# Editing a nanobody against an ABM domain protein

The target was an ABM domain-containing protein from Companilactobacillus: MSTFAQYRSITGIYEPKNTFYSLTYLKLNADQAKLFEDKLFSTRSYSFNSNATAVLQKRESPREYLIIKTFPEVTQIKAWQKLLQEEIQQQIQGTTEEDFGFFSKAYSVID

The starting nanobody was: EVQLVESGGGLVQPGGSLRLSCVGSGRGFSDYSVGWYRQAPGQEPEFLARIYVNGNTKYADSVKGRFTISRDLAKSTVYLQMDYLKPEDTAVYYCNAFNLGTLEEAWGQGTQVTVSS

Backbone model:
């Protein structure tokens, strides 16, 4: 049963095979979403080479996204989540912390 | 697909300075943010500084005022200028590149910095 049935992949392939994964939720306003998607699609050919990373878009709310990355060790997830949060804050111009939602959780893949 | 090579490490006395270089090769290096991290034996890696694609910078409190990150896009190189070095700055220093569009990271192999009298 799909845990992400409300979402569709827009970059990468979501097939978590590692022991752990990071799930990061974003809710962006229209300007932020345009900047984010421009970045995703301008580098699309590079992202198809990642088996561990995907971006999903919510089907009924197209400015809500899930970013999934899998890891062999749970200790790698906190650094990844901090890096990702700061990259979004720094590079999605016109964004204040009040203008986007960011939520991250670390999960183990069900063995 | 970006590959990173660090250089500029070495042995320096307390109070001295070093400039580390991180040279990127491969397509689209200008689309990557680049950061510096260090790891001493038996310690977890520590974030030091990052320069973003838009030119913004961020520093860890532990090095603010002593370390300066800069970028030369024409040379595909990011620098870490380290001043007033202390023995506790002894570590292997790594550069890291990240592309927000592809969500891909790249790491260099590291360069040793040793601060000792």
């Amino acid at each position: 049963m799909s845990t992400f049935a409300q979402y569709r992949s827009i970059t990468g392939i979501y097939e978590p095979k590692n022991t752990f994964y990071s799930l990061t939720y974003l809710k962006l306003n229209a300007d932020q979403a345009k900047l984010f998607e421009d970045k995703l699609f301008s580098t699309r050919s590079y992202s198809f080479n990642s088996n561990a990373t995907a971006v999903l878009q919510k089907r009924e709310s197209p400015r809500e996204y899930l970013i999934i990355k899998t890891f062999p060790e749970v200790t790698q997830i906190k650094a990844w989540q901090k890096l990702l949060q700061e990259e979004i804050q720094q590079q999605i111009q016109g964004t204040t912390e009040e203008d986007f939602g960011f939520f991250s959780k670390a999960y183990s893949v069900i063995d | 697909e970006v590959q990173l090579v660090e250089s500029g490490g070495g042995l320096v006395q307390p109070g001295g300075s070093l400039r580390l270089s991180c040279v990127g090769s491969g397509r689209g290096f200008s689309d990557y943010s680049v950061g510096w991290y260090r790891q001493a034996p038996g310690q977890e890696p520590e974030f030091l500084a990052r320069i973003y694609v838009n030119g913004n910078t961020k520093y860890a409190d532990s090095v603010k005022g002593r370390f300066t990150i800069s970028r030369d896009l024409a040379k595909s190189t990011v620098y870490l200028q380290m001043d007033y070095l202390k023995p506790e700055d002894t570590a292997v220093y790594y550069c890291n590149a990240f592309n927000l569009g592809t969500l891909e990271e790249a790491w260099g192999q590291g360069t040793q910095v040793t601060v000792s009298s």

The site comprised a target helix carrying W80, L83, E86 and E87, strand residues including T53 and K69, and a helix and loop spanning F36 to A52. Numbering is sequential along each chain, not an antibody scheme. All structures and outcomes here were computed, and none was measured.

## The CDR3 tip

The first design changed G to A at position 101 and T to K at position 102. The glycine had grazed target K39, L40 and T43, and the threonine had rested against target T43, Y46 and S47. Predicted binding was essentially unchanged, so the starting sequence remained the working design. Both new side chains only brushed the target, suggesting that the threonine's contacts mattered little.

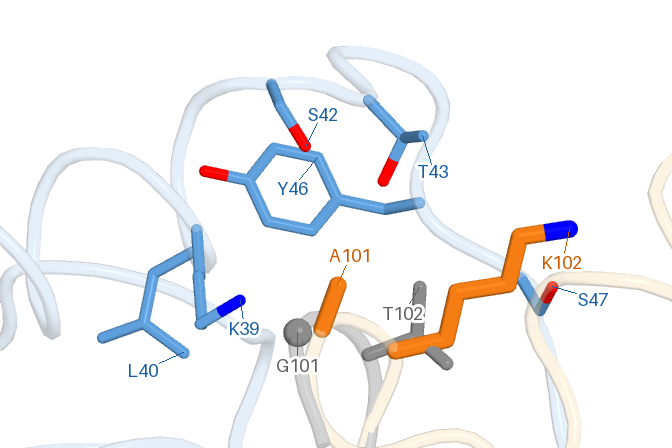
G to A at 101 and T to K at 102 near target K39, T43 and Y46, with old side chains gray, new ones orange and target residues blue. The close-ups each come from a single predicted structure, whose polar contacts are dashed; only those that persist from model to model count as bonds in the text.

## Around the W80 helix

Next came Y to F at position 52 in CDR2 and E to W at position 105 in CDR3. The tyrosine had touched target E87 and Q90, the glutamate only target L83. The pair was predicted to improve binding and was kept. Binder F52 added target E86, while W105 spread across target K69, F71, Q76, A79, W80 and L83. Covering this largely nonpolar patch probably helped, though neither edit was tested alone.

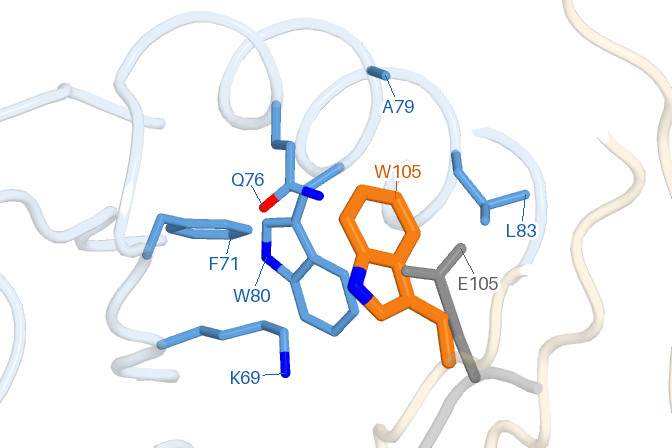
E to W at 105, with target K69, F71, W80 and L83.

Another design changed S to K at position 33 in CDR1, N to H at position 56 and F to W at position 98. The serine and asparagine had hydrogen-bonded to target E87 and Q90 respectively, and the phenylalanine had lain against target W80, L83 and E87. The calculation strongly disfavored the set. No reliable placement emerged, leaving crowding by the larger side chains as a guess.

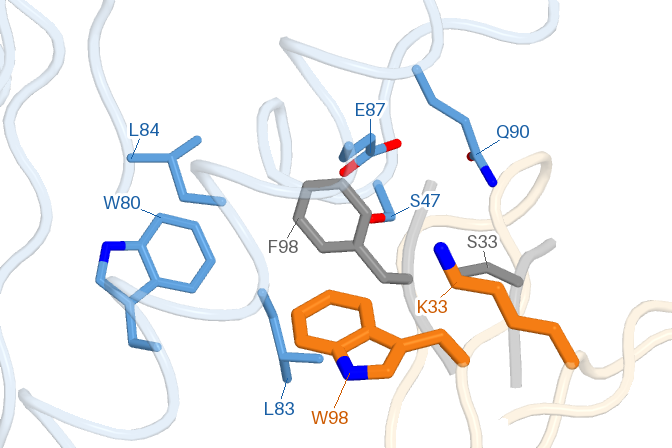
F to W at 98 and S to K at 33, with target W80, L83 and E87.

S to I at position 33 was paired with G to K at position 101, replacing the hydrogen-bond partner of target E87 and the glycine beside target K39. This was predicted to weaken binding greatly. The complex could not be modelled with confidence, so contacts offered no explanation.

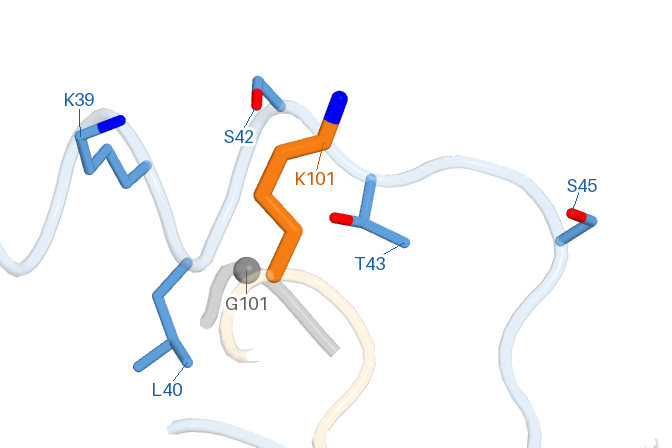
G to K at 101, with target K39, L40 and T43.

F to H at position 52 and W to H at position 105 replaced the rings lying on target E86, E87 and Q90 and on the W80 patch. Predicted binding weakened. Binder H52 hydrogen-bonded to target E87, but H105 reached only target W80, so the lost coverage may have outweighed the new bond.

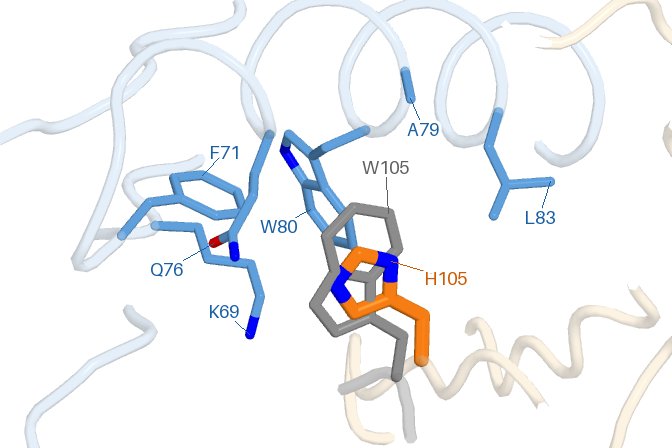
W to H at 105, with target K69, F71 and W80.

The next edits were R to S at position 50, where arginine had leaned on target L83, and F to P at position 52, the ring against target E86, E87 and Q90. They were predicted to impair binding severely. Serine made no lasting contact, proline only grazed target Q90, and binder N56 and K58 lost contacts too. Proline may have distorted CDR2.

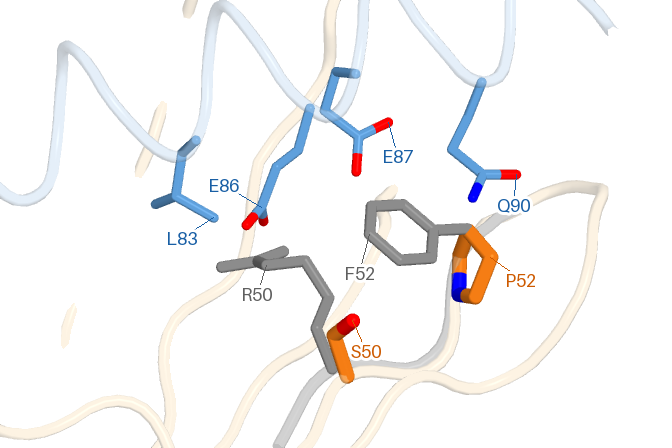
R to S at 50 and F to P at 52, with target L83, E86, E87 and Q90.

The same helix contacts were edited with R to G at position 50 and F to Y at position 52. The calculation disfavored this design. Tyrosine still touched target E87 and Q90, but glycine held nothing, and binder N56 and K58 again lost contacts. The arginine may therefore have helped seat CDR2.

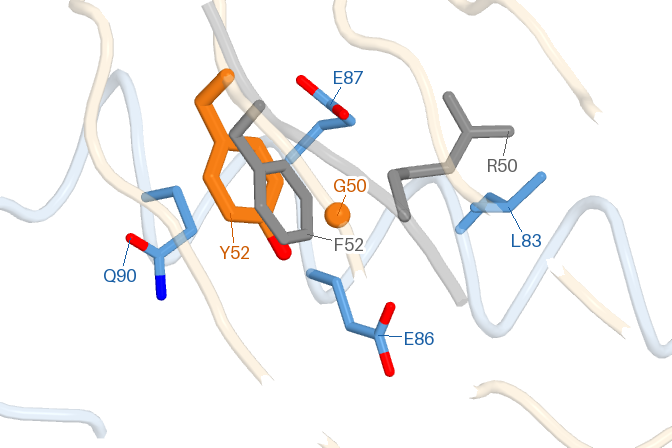
R to G at 50 and F to Y at 52, with target L83, E86, E87 and Q90.

## The strands and adjoining helix

Three CDR3 edits followed: N to D at position 99, L to I at position 103 and E to D at position 104. The asparagine had lacked a stable partner, the leucine had touched target T53, and the glutamate had skimmed target F48 and S50. Together they were predicted to strengthen binding and entered the working design.

Binder I103 nestled among target F36, L40, I67, W80 and L84, with a backbone hydrogen bond to target T53. Both aspartates met target F48, and binder D104 formed a salt bridge with target K69. The branched isoleucine and shorter acid probably seated the loop better, though their shares could not be separated.

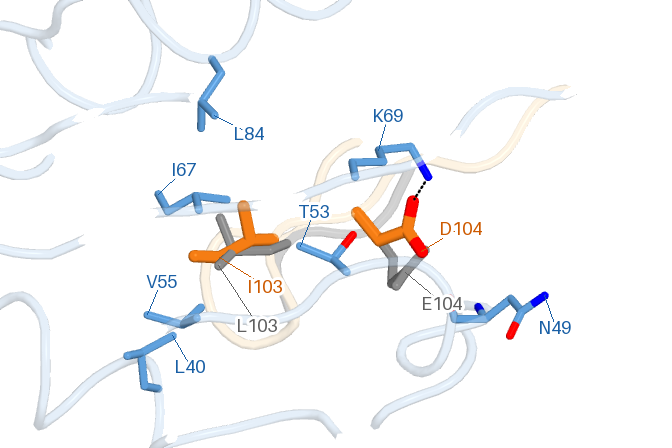
L to I at 103 and E to D at 104, with target L40, T53, I67 and K69.

S to G at position 33 and R to K at position 50 replaced the hydroxyl bonded to target E87 and the arginine on target L83. The combination was predicted to impair binding. Lysine formed a salt bridge with target E87, which apparently did not repay the lost hydrogen bond and packing.

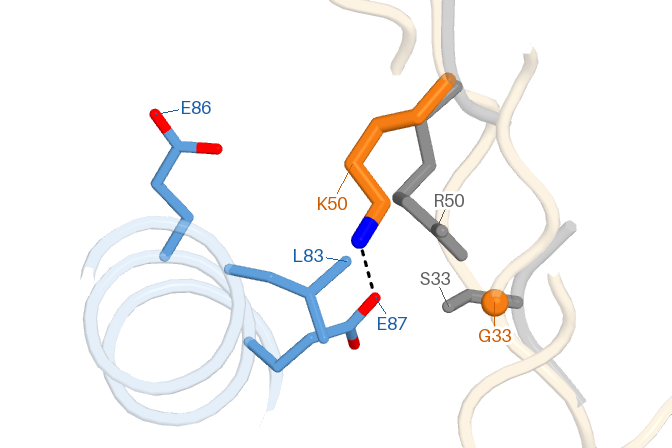
S to G at 33 and R to K at 50, with target L83, E86 and E87.

## The F36 helix and following loop

The next design changed L to F at position 100 and G to P at position 101. The leucine had contacted target K39, Q91 and I92, while the glycine had grazed target K39 and L40. The calculation favored the pair, and both were carried forward. Binder F100 gained target F36 and I88, P101 met target S42 and T43, and binder D31 and Y32 gained hydrogen bonds to target Y46. A broader nonpolar face on a stiffer turn plausibly suited this region.

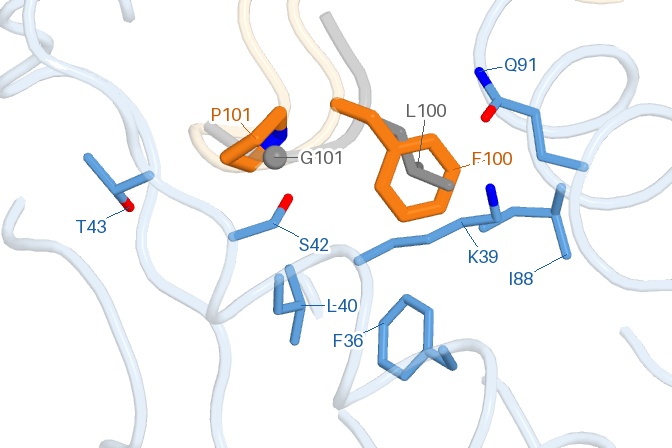
L to F at 100 and G to P at 101, with target F36, S42, T43 and I88.

Y to G at position 32 came with F to L at position 100. The tyrosine had engaged target F48 and the Y46 backbone, and the phenylalanine had reached target F36 and I88. These edits were predicted to weaken binding. All those contacts disappeared, as did binder D31's hold on target Y46, so either edit could have been responsible.

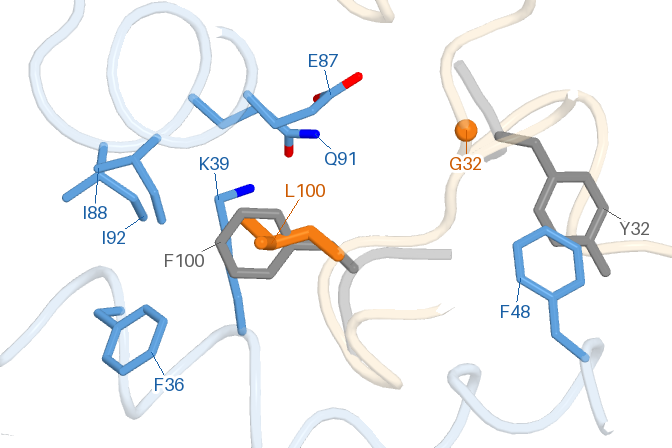
Y to G at 32 and F to L at 100, with target F36, F48 and I88.

## Across the CDR3 contact surface

N to L at position 96 and D to R at position 104 replaced a faint contact with target L83 and the acid bonded to target S50 and K69. Predicted binding fell sharply. Leucine remained peripheral, while arginine lay against target N49, with the K69 salt bridge gone. Placing a positive charge near that lysine was the likely problem.

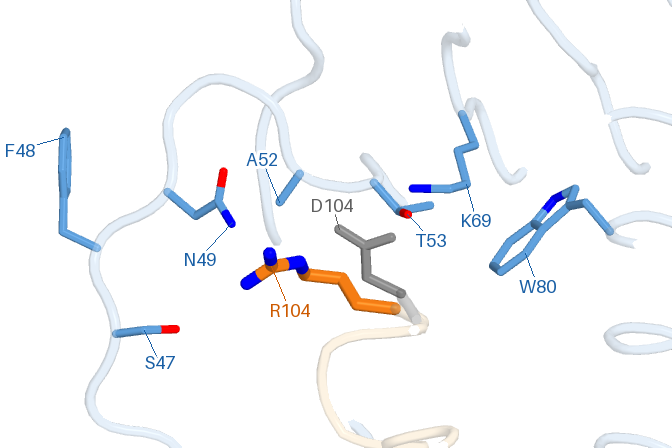
D to R at 104, with target F48, N49 and K69.

Another design changed I to L at position 103, D to E at position 104 and W to E at position 105. The old residues had held target L40 and T53, S50 and K69, and the W80 patch, respectively. It was heavily disfavored by the calculation. The nanobody shifted, and binder E105 took over the salt bridge to target K69, apparently a poor exchange for the tryptophan's packing.

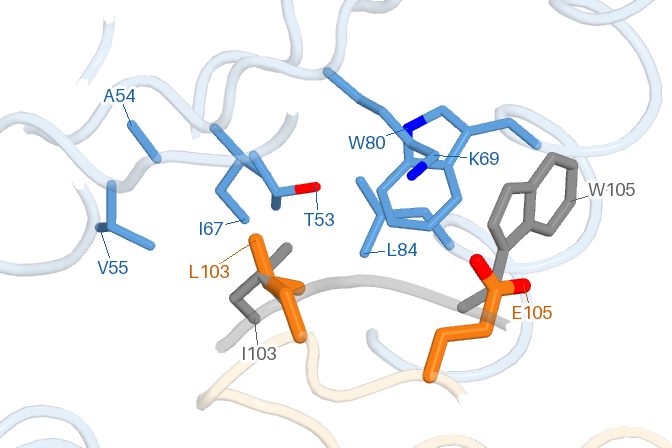
I to L at 103 and W to E at 105, with target T53, I67, K69 and W80.

Then came D to E at position 31, D to G at position 104 and W to F at position 105. Binder D31 had bonded to target R44 and Y46, while the other two had held target S50, K69 and the W80 patch. The set was predicted to impair binding greatly. The nanobody moved, both salt bridges vanished, and phenylalanine touched target W80, L83 and E87. Losing several anchors together probably explained the drop.

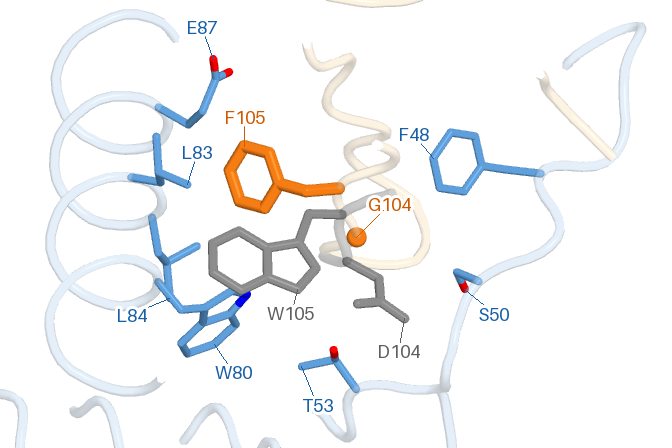
D to G at 104 and W to F at 105, with target F48, S50, W80 and L83.

Y to F at position 32 and W to M at position 105 altered the residues on target Y46 and F48 and on the W80 patch. The calculation disfavored them. Phenylalanine kept target F48 but, lacking a hydroxyl, lost the Y46 backbone bond. Methionine reached only target W80 and L83, suggesting that nonpolar character alone was insufficient.

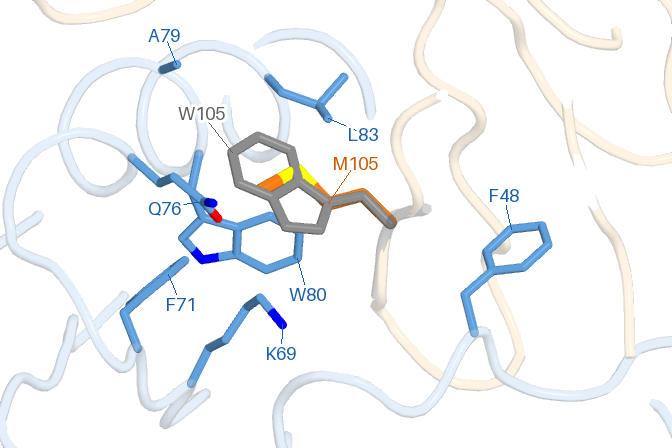
W to M at 105, with target F71, W80 and L83.

D to N at position 31, T to D at position 102 and W to D at position 105 replaced contacts with target R44 and Y46, F48, and the W80 patch. Binding was predicted to be much weaker. Binder N31 disengaged, D102 met target S47, and D105 paired with target K69 while touching W80. Again, a salt bridge seemed unable to replace the large ring.

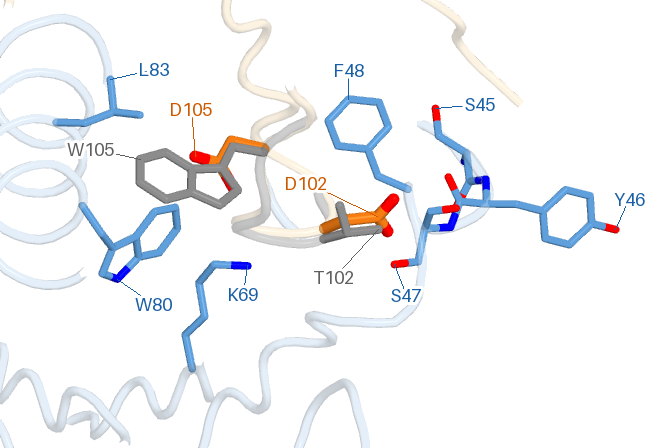
T to D at 102 and W to D at 105, with target S47, K69 and W80.

P to F at position 101 and I to N at position 103 replaced the proline on target S42 and T43 and the isoleucine against target L40, T53 and W80. The calculation strongly disfavored this design. No trustworthy arrangement emerged, so a crowded turn or a buried polar amide remained conjecture.

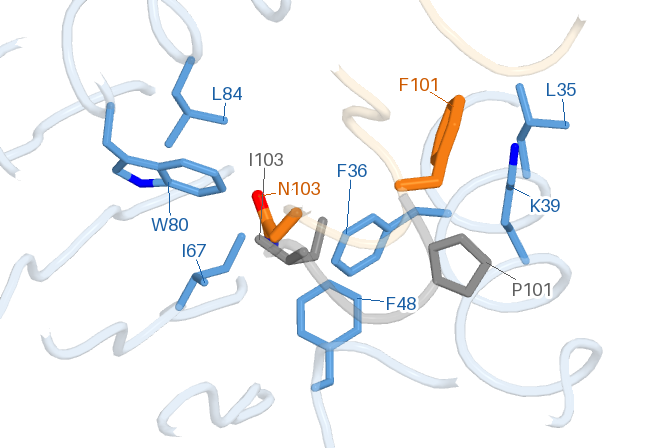
P to F at 101 and I to N at 103, with target F36, K39, I67 and W80.

## The whole interface

The best design carried F52, D99, F100, P101, I103, D104 and W105, and was predicted to bind far better than the start, with a confidently modelled interface.

Its sequence was: EVQLVESGGGLVQPGGSLRLSCVGSGRGFSDYSVGWYRQAPGQEPEFLARIFVNGNTKYADSVKGRFTISRDLAKSTVYLQMDYLKPEDTAVYYCNAFDFPTIDWAWGQGTQVTVSS

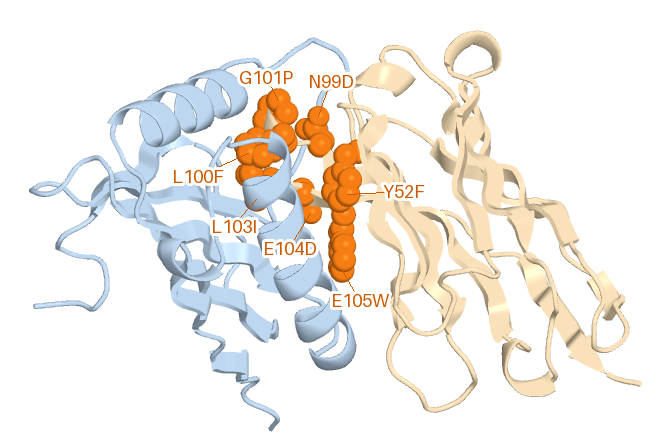
The final complex, with the target pale blue, the binder pale orange and the changed side chains as orange spheres.

The predictions favored a nonpolar CDR3 core: tryptophan at 105 over the target's W80 patch, isoleucine at 103 beside target T53, and phenylalanine and proline at 100 and 101 toward target F36 and T43. Around it, they favored aspartates at 104 and 31 facing target K69 and R44, and hydroxyls at 32 and 33 for target Y46 and E87. Along the helix, they preferred arginine at 50 with an aromatic ring at 52.

They disfavored designs with smaller or charged residues at 105, a positive charge at 104, bulk at 33, proline at 52 or a polar residue at 103. Because edits always came in groups, each single-position preference remained an inference.